Client: How does a binder grip a patch where small, partly greasy side chains and exposed backbone lie beside positive charges? My target is a phosphotransferase system EIIB component type 2/3 domain-containing protein from Bacilli.

Target sequence: MKRKRIYVCCGTGIATSTVIVKKVSEFLDENNVQYDISQYIVSDIPSKVANKKPDVVISSTTISSDLGDVPVVLGRSFLTGIGKDKTKQEIREILGF

Starting minibinder: SSDERFEEIAESIADDILEAFEEFEEARAARGGKKGLSKEEKRELKRKFKRILEHYEEPIKKLSPEQRAEIMKMVKDLFDILVELV

Predicted starting complex, target first:
Amino acid sequence: MKRKRIYVCCGTGIATSTVIVKKVSEFLDENNVQYDISQYIVSDIPSKVANKKPDVVISSTTISSDLGDVPVVLGRSFLTGIGKDKTKQEIREILGF
Amino acid sequence: SSDERFEEIAESIADDILEAFEEFEEARAARGGKKGLSKEEKRELKRKFKRILEHYEEPIKKLSPEQRAEIMKMVKDLFDILVELV
Repeated sequence: MKRKRIYVCCGTGIATSTVIVKKVSEFLDENNVQYDISQYIVSDIPSKVANKKPDVVISSTTISSDLGDVPVVLGRSFLTGIGKDKTKQEIREILGF
Repeated sequence: SSDERFEEIAESIADDILEAFEEFEEARAARGGKKGLSKEEKRELKRKFKRILEHYEEPIKKLSPEQRAEIMKMVKDLFDILVELV
């Protein structure tokens, strides 16, 4: 299985995206997925995606910019623990596991 | 729907908790705070989170017992994660 490139971003501050990174990492580890995760400010995402295309962007908020064919998943269910199954299924489908 | 209201309440509480933590940590950093929260700092942070829950007392009372338990678990999990980030 190819190593997955994941970008995590938020609009509310570093603590929010760090919680999401921790929860996503736990999920991917449980499924034996190889990955790299990078945290970015939402405003930086268009340039970071253009520079080095990730397999998925996980965001705490909607992203108004067009990221082309890069999938975006809203990751707030990782913050709350509520509705995580739906979000996990989206990630499984996107990453192919 | 009632499930959408539950999710909205949970998200609002999580947002307030994360904002309060960032304000708390920013103030600690400005005072030259050490790595890791002291017992006193953990108690202060718990009081801040408790006040957030008190602010939501009315909408929380309208939730099912199961939904209330999920809110309390969320807050505990967030506290544990955030304390470790320091």

Consultant: It has to cover nonpolar surface without stranding polar groups. All structures and outcomes here are computed, so real binding may differ.

Client: The first variant changes binder Glu11 to Asn, Glu70 to His and Leu82 to Phe. On the target, Glu11 pairs with Arg76, Glu70 grazes Ile82, and Leu82 skims Ala15 and Val19.

Consultant: Predicted binding is stronger, and this becomes the working design. Asn11 hydrogen-bonds to target Arg76, and Phe82 rests on Val19. His70 bonds to the target's Thr80 backbone and covers Gly81 and Ile82, while binder Glu84 gains a salt bridge to Lys22. Any of these may contribute.

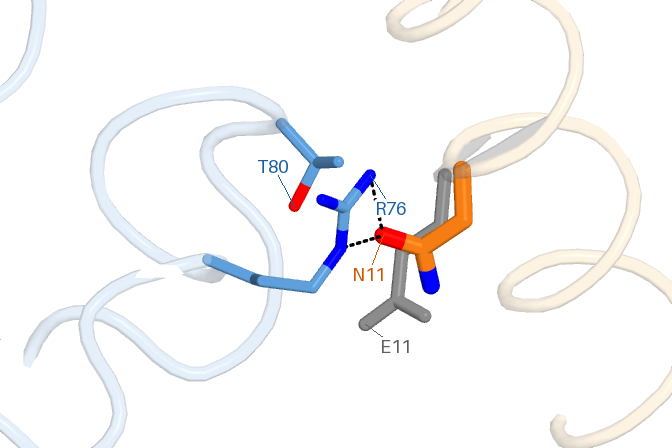
Binder Glu11 to Asn near target Arg76 and Thr80, with the old side chain gray, the new orange and target residues blue. Dashes in these pictures mark polar contacts in a single prediction; the text counts only contacts that most of the models share.

Client: What about His70 to Gln, Met74 to Leu and Ile81 to Pro? His70 holds the target's Thr80 to Ile82 stretch, Met74 meets Thr80, and Ile81 covers Val19 and Lys22.

Consultant: Predicted binding is far weaker, with no reliable placement of the binder. Proline may disrupt its third helix.

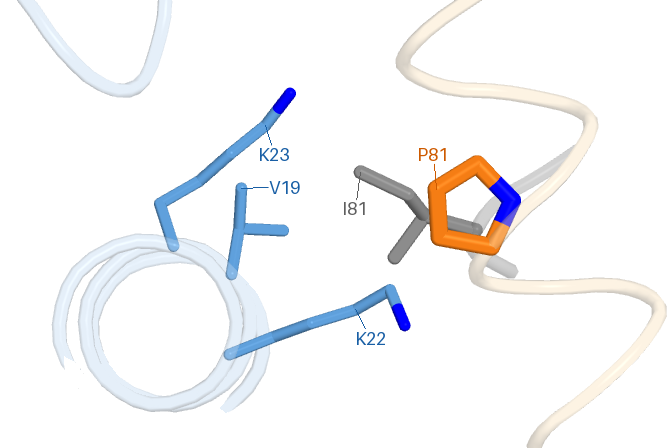
Ile81 to Pro, overlaid on the earlier pose, near target Val19, Lys22 and Lys23.

Client: And Met74 to Tyr, Leu78 to Ile and Ile81 to Gln? The originals cover target Thr80, Val19 and Lys22.

Consultant: That is predicted to be very damaging. Tyr74 adds target Ile82, but Ile78 trades Val19 for Leu79, Gln81 leaves Lys22, and Asn11 loses a bond to Arg76. The rearranged surface probably fits less well.

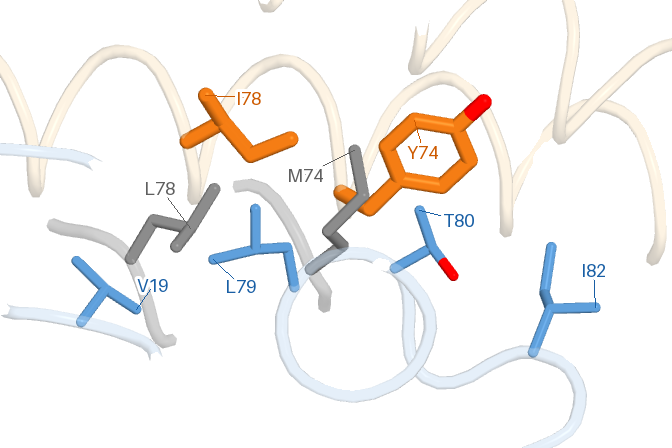
Met74 to Tyr and Leu78 to Ile near target Val19, Leu79, Thr80 and Ile82.

Client: Suppose we change Ala10 to Gly, Glu84 to Met and Leu85 to Lys, which contact target Thr80, Lys22 and Thr18, respectively.

Consultant: The variant is far inferior by the score. Lys85 still reaches Thr18, but Gly10 hardly meets Thr80 and the Lys22 salt bridge disappears. Glycine may also loosen the first helix.

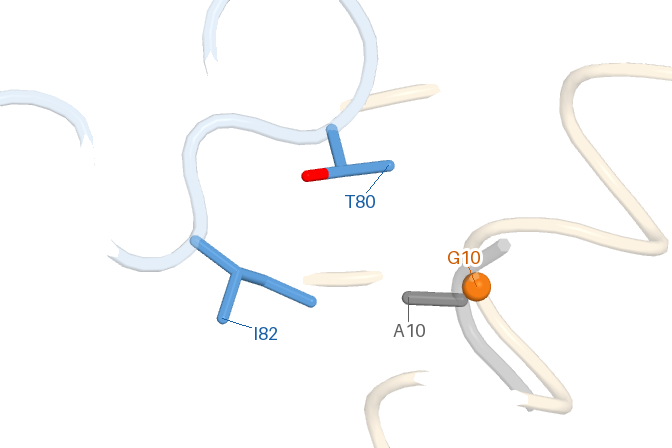
Ala10 to Gly beside target Thr80 and Ile82.

Client: How about Glu8 to Arg, His70 to Gln and Ile81 to Asp? Glu8 has no lasting partner, His70 bonds to target Thr80, and Ile81 covers Val19 and Lys22.

Consultant: These are predicted to weaken binding. Asp81 forms salt bridges with target Lys22 and Lys23 but leaves Val19, and Gln70 loses the backbone bond. Exposed charge pairs apparently cannot repay those losses.

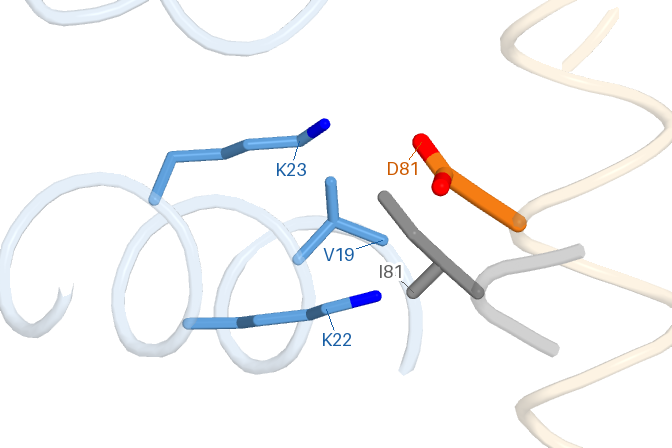
Ile81 to Asp beside target Val19, Lys22 and Lys23.

Client: Take Ala14 to Lys, Glu22 to Pro and Met74 to Phe. Ala14 grazes target Thr80 and Met74 rests on it, while Glu22 lies against Gly13 and bonds to the Ile14 and Ala15 backbone.

Consultant: Predicted binding is much weaker. Phe74 keeps Thr80, but Pro22 loses the backbone bonds. Lys14 reaches target Leu79 and Thr80 yet puts positive charge near Arg76, which loses its salt bridge to binder Asp15. Both disturbances plausibly hurt.

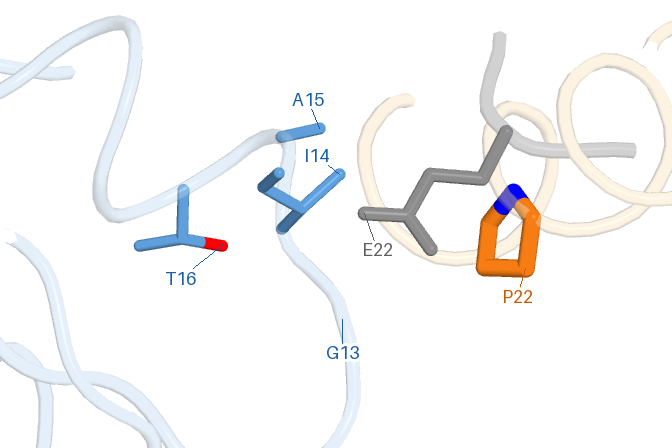
Glu22 to Pro beside target Gly13 through Thr16.

Client: What of Ile9 to Leu, His70 to Lys and Leu85 to Met? Ile9 lacks a steady contact, His70 holds target Thr80 through Ile82, and Leu85 meets Thr18.

Consultant: This is inferior by the score. Met85 keeps Thr18, but Lys70 disengages and binder Phe82 leaves Val19, which may explain the decline.

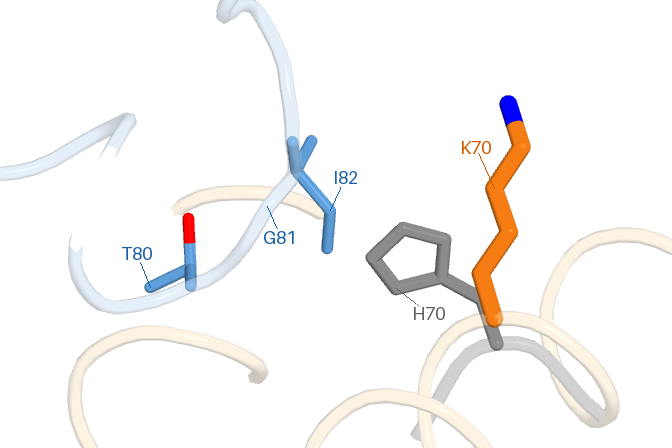
His70 to Lys near target Thr80, Gly81 and Ile82.

Client: And Phe6 to Tyr, Leu18 to Phe and Leu85 to Phe? On the target, Phe6 meets Ile82, Leu18 spans Ala15, Thr16 and Leu79, and Leu85 meets Thr18.

Consultant: They are predicted to weaken binding greatly. Tyr6 keeps its partner and Phe85 adds target Lys22, but Phe18 loses Ala15, and binder Ala10, Asn11 and His70 shed contacts. The added bulk may unseat the helices.

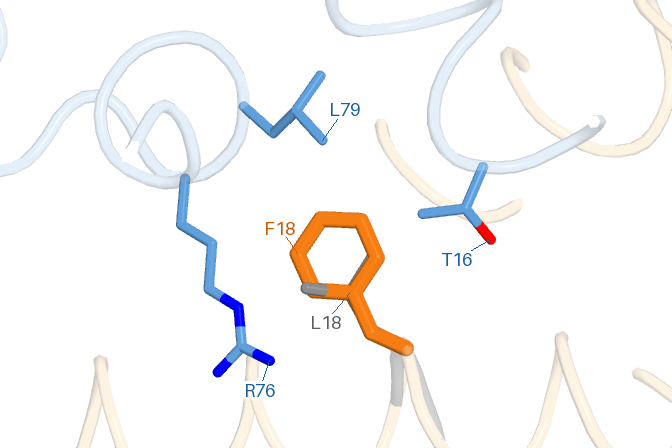
Leu18 to Phe near target Thr16, Arg76 and Leu79, with the old binder overlaid on the new pose.

Client: Consider Asn11 to Leu, Ile81 to Lys and Phe82 to Met. Asn11 bonds to target Arg76, and the other two share Val19.

Consultant: Predicted binding is far weaker. Leu11 touches target Arg76 and Thr80 without hydrogen bonds, Lys81 approaches the like-charged Lys23, and binder Met82 and Leu78 miss Val19. Repulsion and lost packing probably combine.

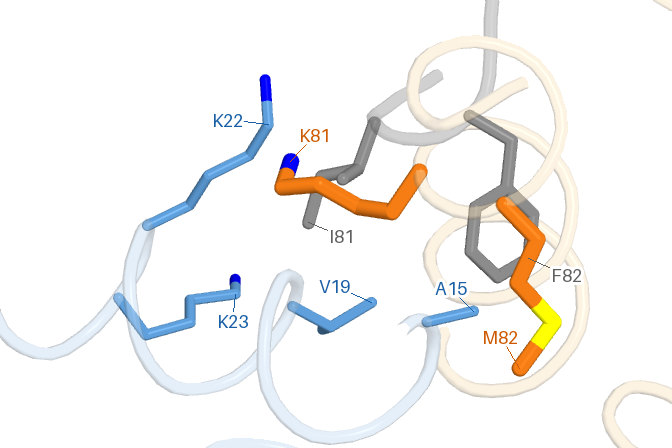
Ile81 to Lys and Phe82 to Met near target Ala15, Val19, Lys22 and Lys23.

Client: What happens with Phe6 to Tyr, His70 to Asn and Leu85 to Ala? Phe6 and His70 share target Ile82, and Leu85 covers Thr18.

Consultant: The set is predicted to be very damaging. Tyr6 stays on Ile82, but Asn70 detaches and Ala85 scarcely reaches Thr18. Both shorter side chains seem to lack the necessary reach.

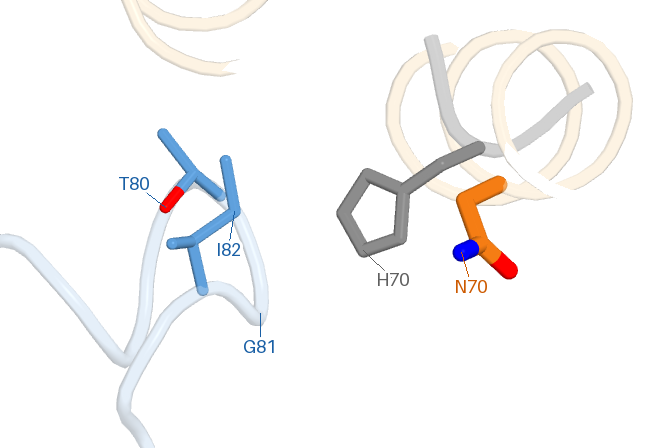
His70 to Asn near target Thr80, Gly81 and Ile82.

Client: And Ile17 to Leu, Leu18 to Ala and His70 to Gln? Ile17 has no regular partner, Leu18 spans target Ala15, Thr16 and Leu79, and His70 bonds to Thr80.

Consultant: Predicted binding is weaker. Ala18 only brushes target Ala15 and Thr16, and Gln70 merely skims Ile82. Either loss could be responsible.

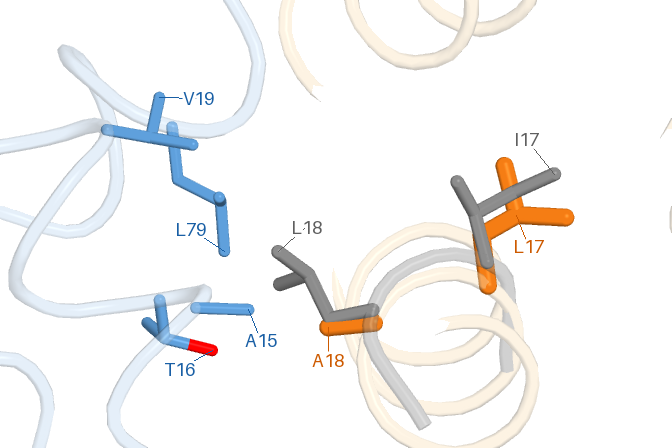
Leu18 to Ala and Ile17 to Leu near target Ala15, Thr16, Val19 and Leu79.

Client: How about Ala14 to Val, Pro59 to Glu and Leu85 to Met? Ala14 grazes target Thr80, Pro59 makes no steady contact, and Leu85 meets Thr18.

Consultant: These are predicted to be advantageous, and all enter the working design. Val14 covers target Leu79 and Thr80 as binder Leu18 releases Leu79, and Met85 adds Ala15. Valine may fill a gap, while removing proline may steady the second helix. Met85 also appears in an inferior variant, so its contribution is unclear.

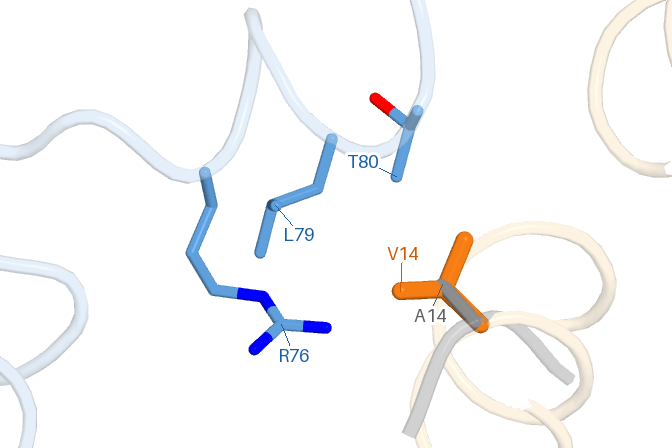
Ala14 to Val near target Arg76, Leu79 and Thr80.

Client: Take Glu7 to His, Ala10 to Phe and Glu22 to Tyr. These contact target Ile82, Thr80 and the Gly13 to Ala15 stretch, respectively.

Consultant: The variant is far inferior by the score, and no dependable complex emerges. Phenylalanine may crowd Thr80, and tyrosine probably cannot reproduce glutamate's backbone bonds.

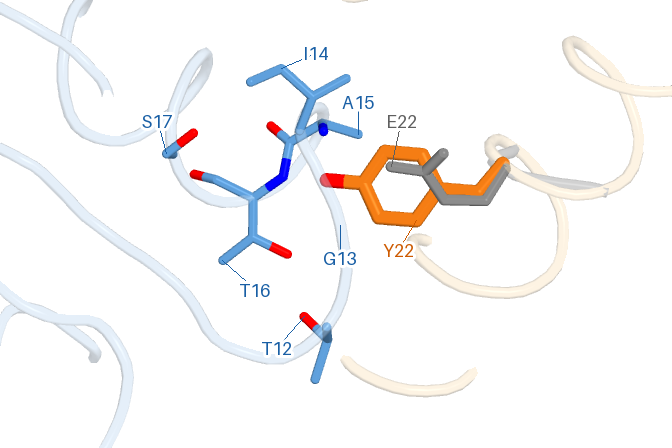
Glu22 to Tyr, overlaid on the earlier pose, near target Thr12 through Ser17.

Client: What about Leu18 to Ala, Tyr56 to His and Lys61 to Arg? Leu18 now touches target Ala15 and Thr16, while the others have no stable target partner.

Consultant: They are predicted to strengthen binding and join the working design. Ala18 just brushes target Thr16, and binder Phe82 gains Ala15. Unlike the earlier Ala18 variant, this one has His70 and Val14, which may make leucine dispensable. The contacts reveal no role for His56 or Arg61.

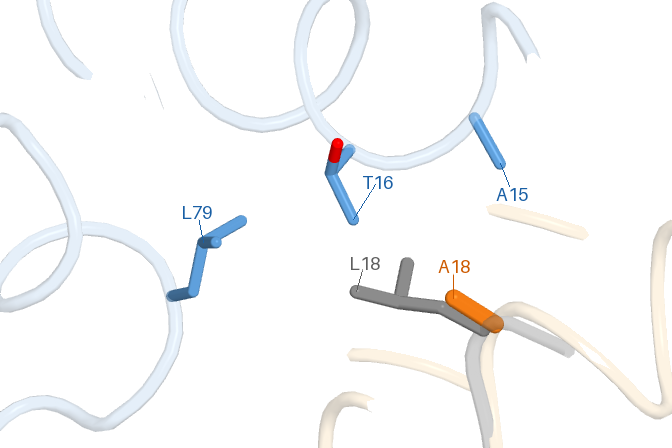
Leu18 to Ala near target Ala15, Thr16 and Leu79.

Client: And Asn11 to Met, Ala18 to Gly and Glu22 to Lys? Asn11 bonds to target Arg76, Ala18 skims Thr16, and Glu22 holds the Ile14 and Ala15 backbone.

Consultant: Predicted binding is weaker. Gly18 still skims Thr16, but Lys22 disengages, and Met11 lies on target Arg76 and Thr80 while binder Val14 loses Thr80 and Asp15 its salt bridge. The missing polar anchors are a likely cause.

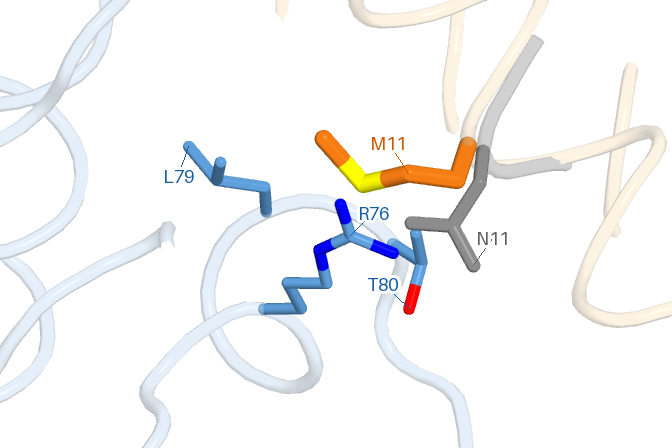
Asn11 to Met near target Arg76, Leu79 and Thr80.

Client: Consider Asn11 to Tyr, Leu78 to Phe and Glu84 to Gln. Asn11 bonds to target Arg76, Leu78 covers Val19, and Glu84 now only grazes Lys22.

Consultant: This is predicted to be damaging. Phe78 adds target Leu79, Gln84 has no partner, and Tyr11 lies on Arg76 and Thr80. Binder Val14 and Asp15 lose the same contacts again, suggesting that bulk at position 11 displaces its neighbors.

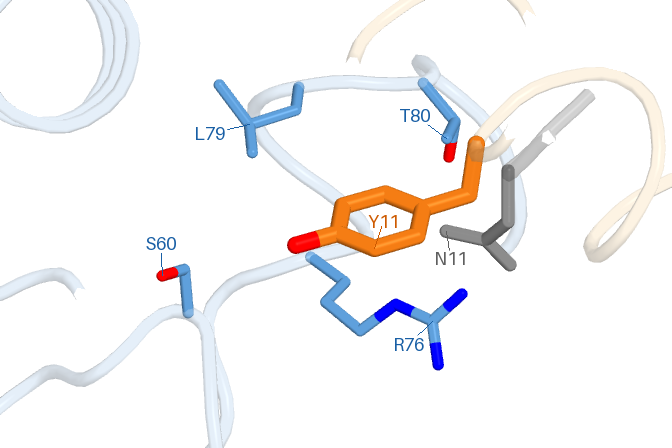
Asn11 to Tyr near target Ser60, Arg76, Leu79 and Thr80.

Client: Which design comes out best?

Consultant: The working design carrying Asn11, Val14, Ala18, His56, Glu59, Arg61, His70, Phe82 and Met85. Its predicted binding is far stronger than the starting design's, and its interface is confidently modelled.

Final sequence: SSDERFEEIANSIVDDIAEAFEEFEEARAARGGKKGLSKEEKRELKRKFKRILEHHEEEIRKLSPEQRAHIMKMVKDLFDIFVEMV

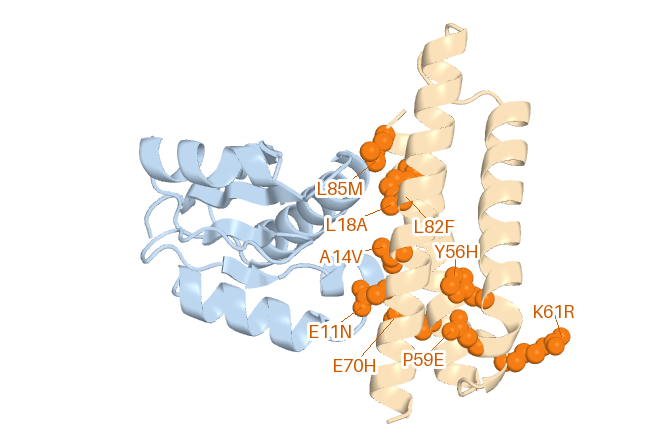
The final complex, with the target pale blue, the binder pale orange and side chains that differ from the start as orange spheres.

Client: So what does this target want from a binder?

Consultant: Replacements come in groups, so individual roles are inferred. The predictions favor well-placed polar anchors: binder Glu22 on the target's Ile14 and Ala15 backbone, Asn11 and Asp15 on Arg76, and His70 on the Thr80 backbone.

Around these, they favor closely fitted nonpolar side chains. In the binder's first helix, Phe6 covers target Ile82, small Ala10 meets Thr80, and Val14 spans Leu79 and Thr80, while position 18 can then be alanine. In its third helix, Met74 meets target Thr80, Met85 meets Thr18, and Leu78, Ile81 and Phe82 surround Val19.

They disfavor proline or glycine in the contacting helices, bulky side chains at binder positions 10 and 11, polar ones at 81, and positive charge facing target Arg76 or Lys23.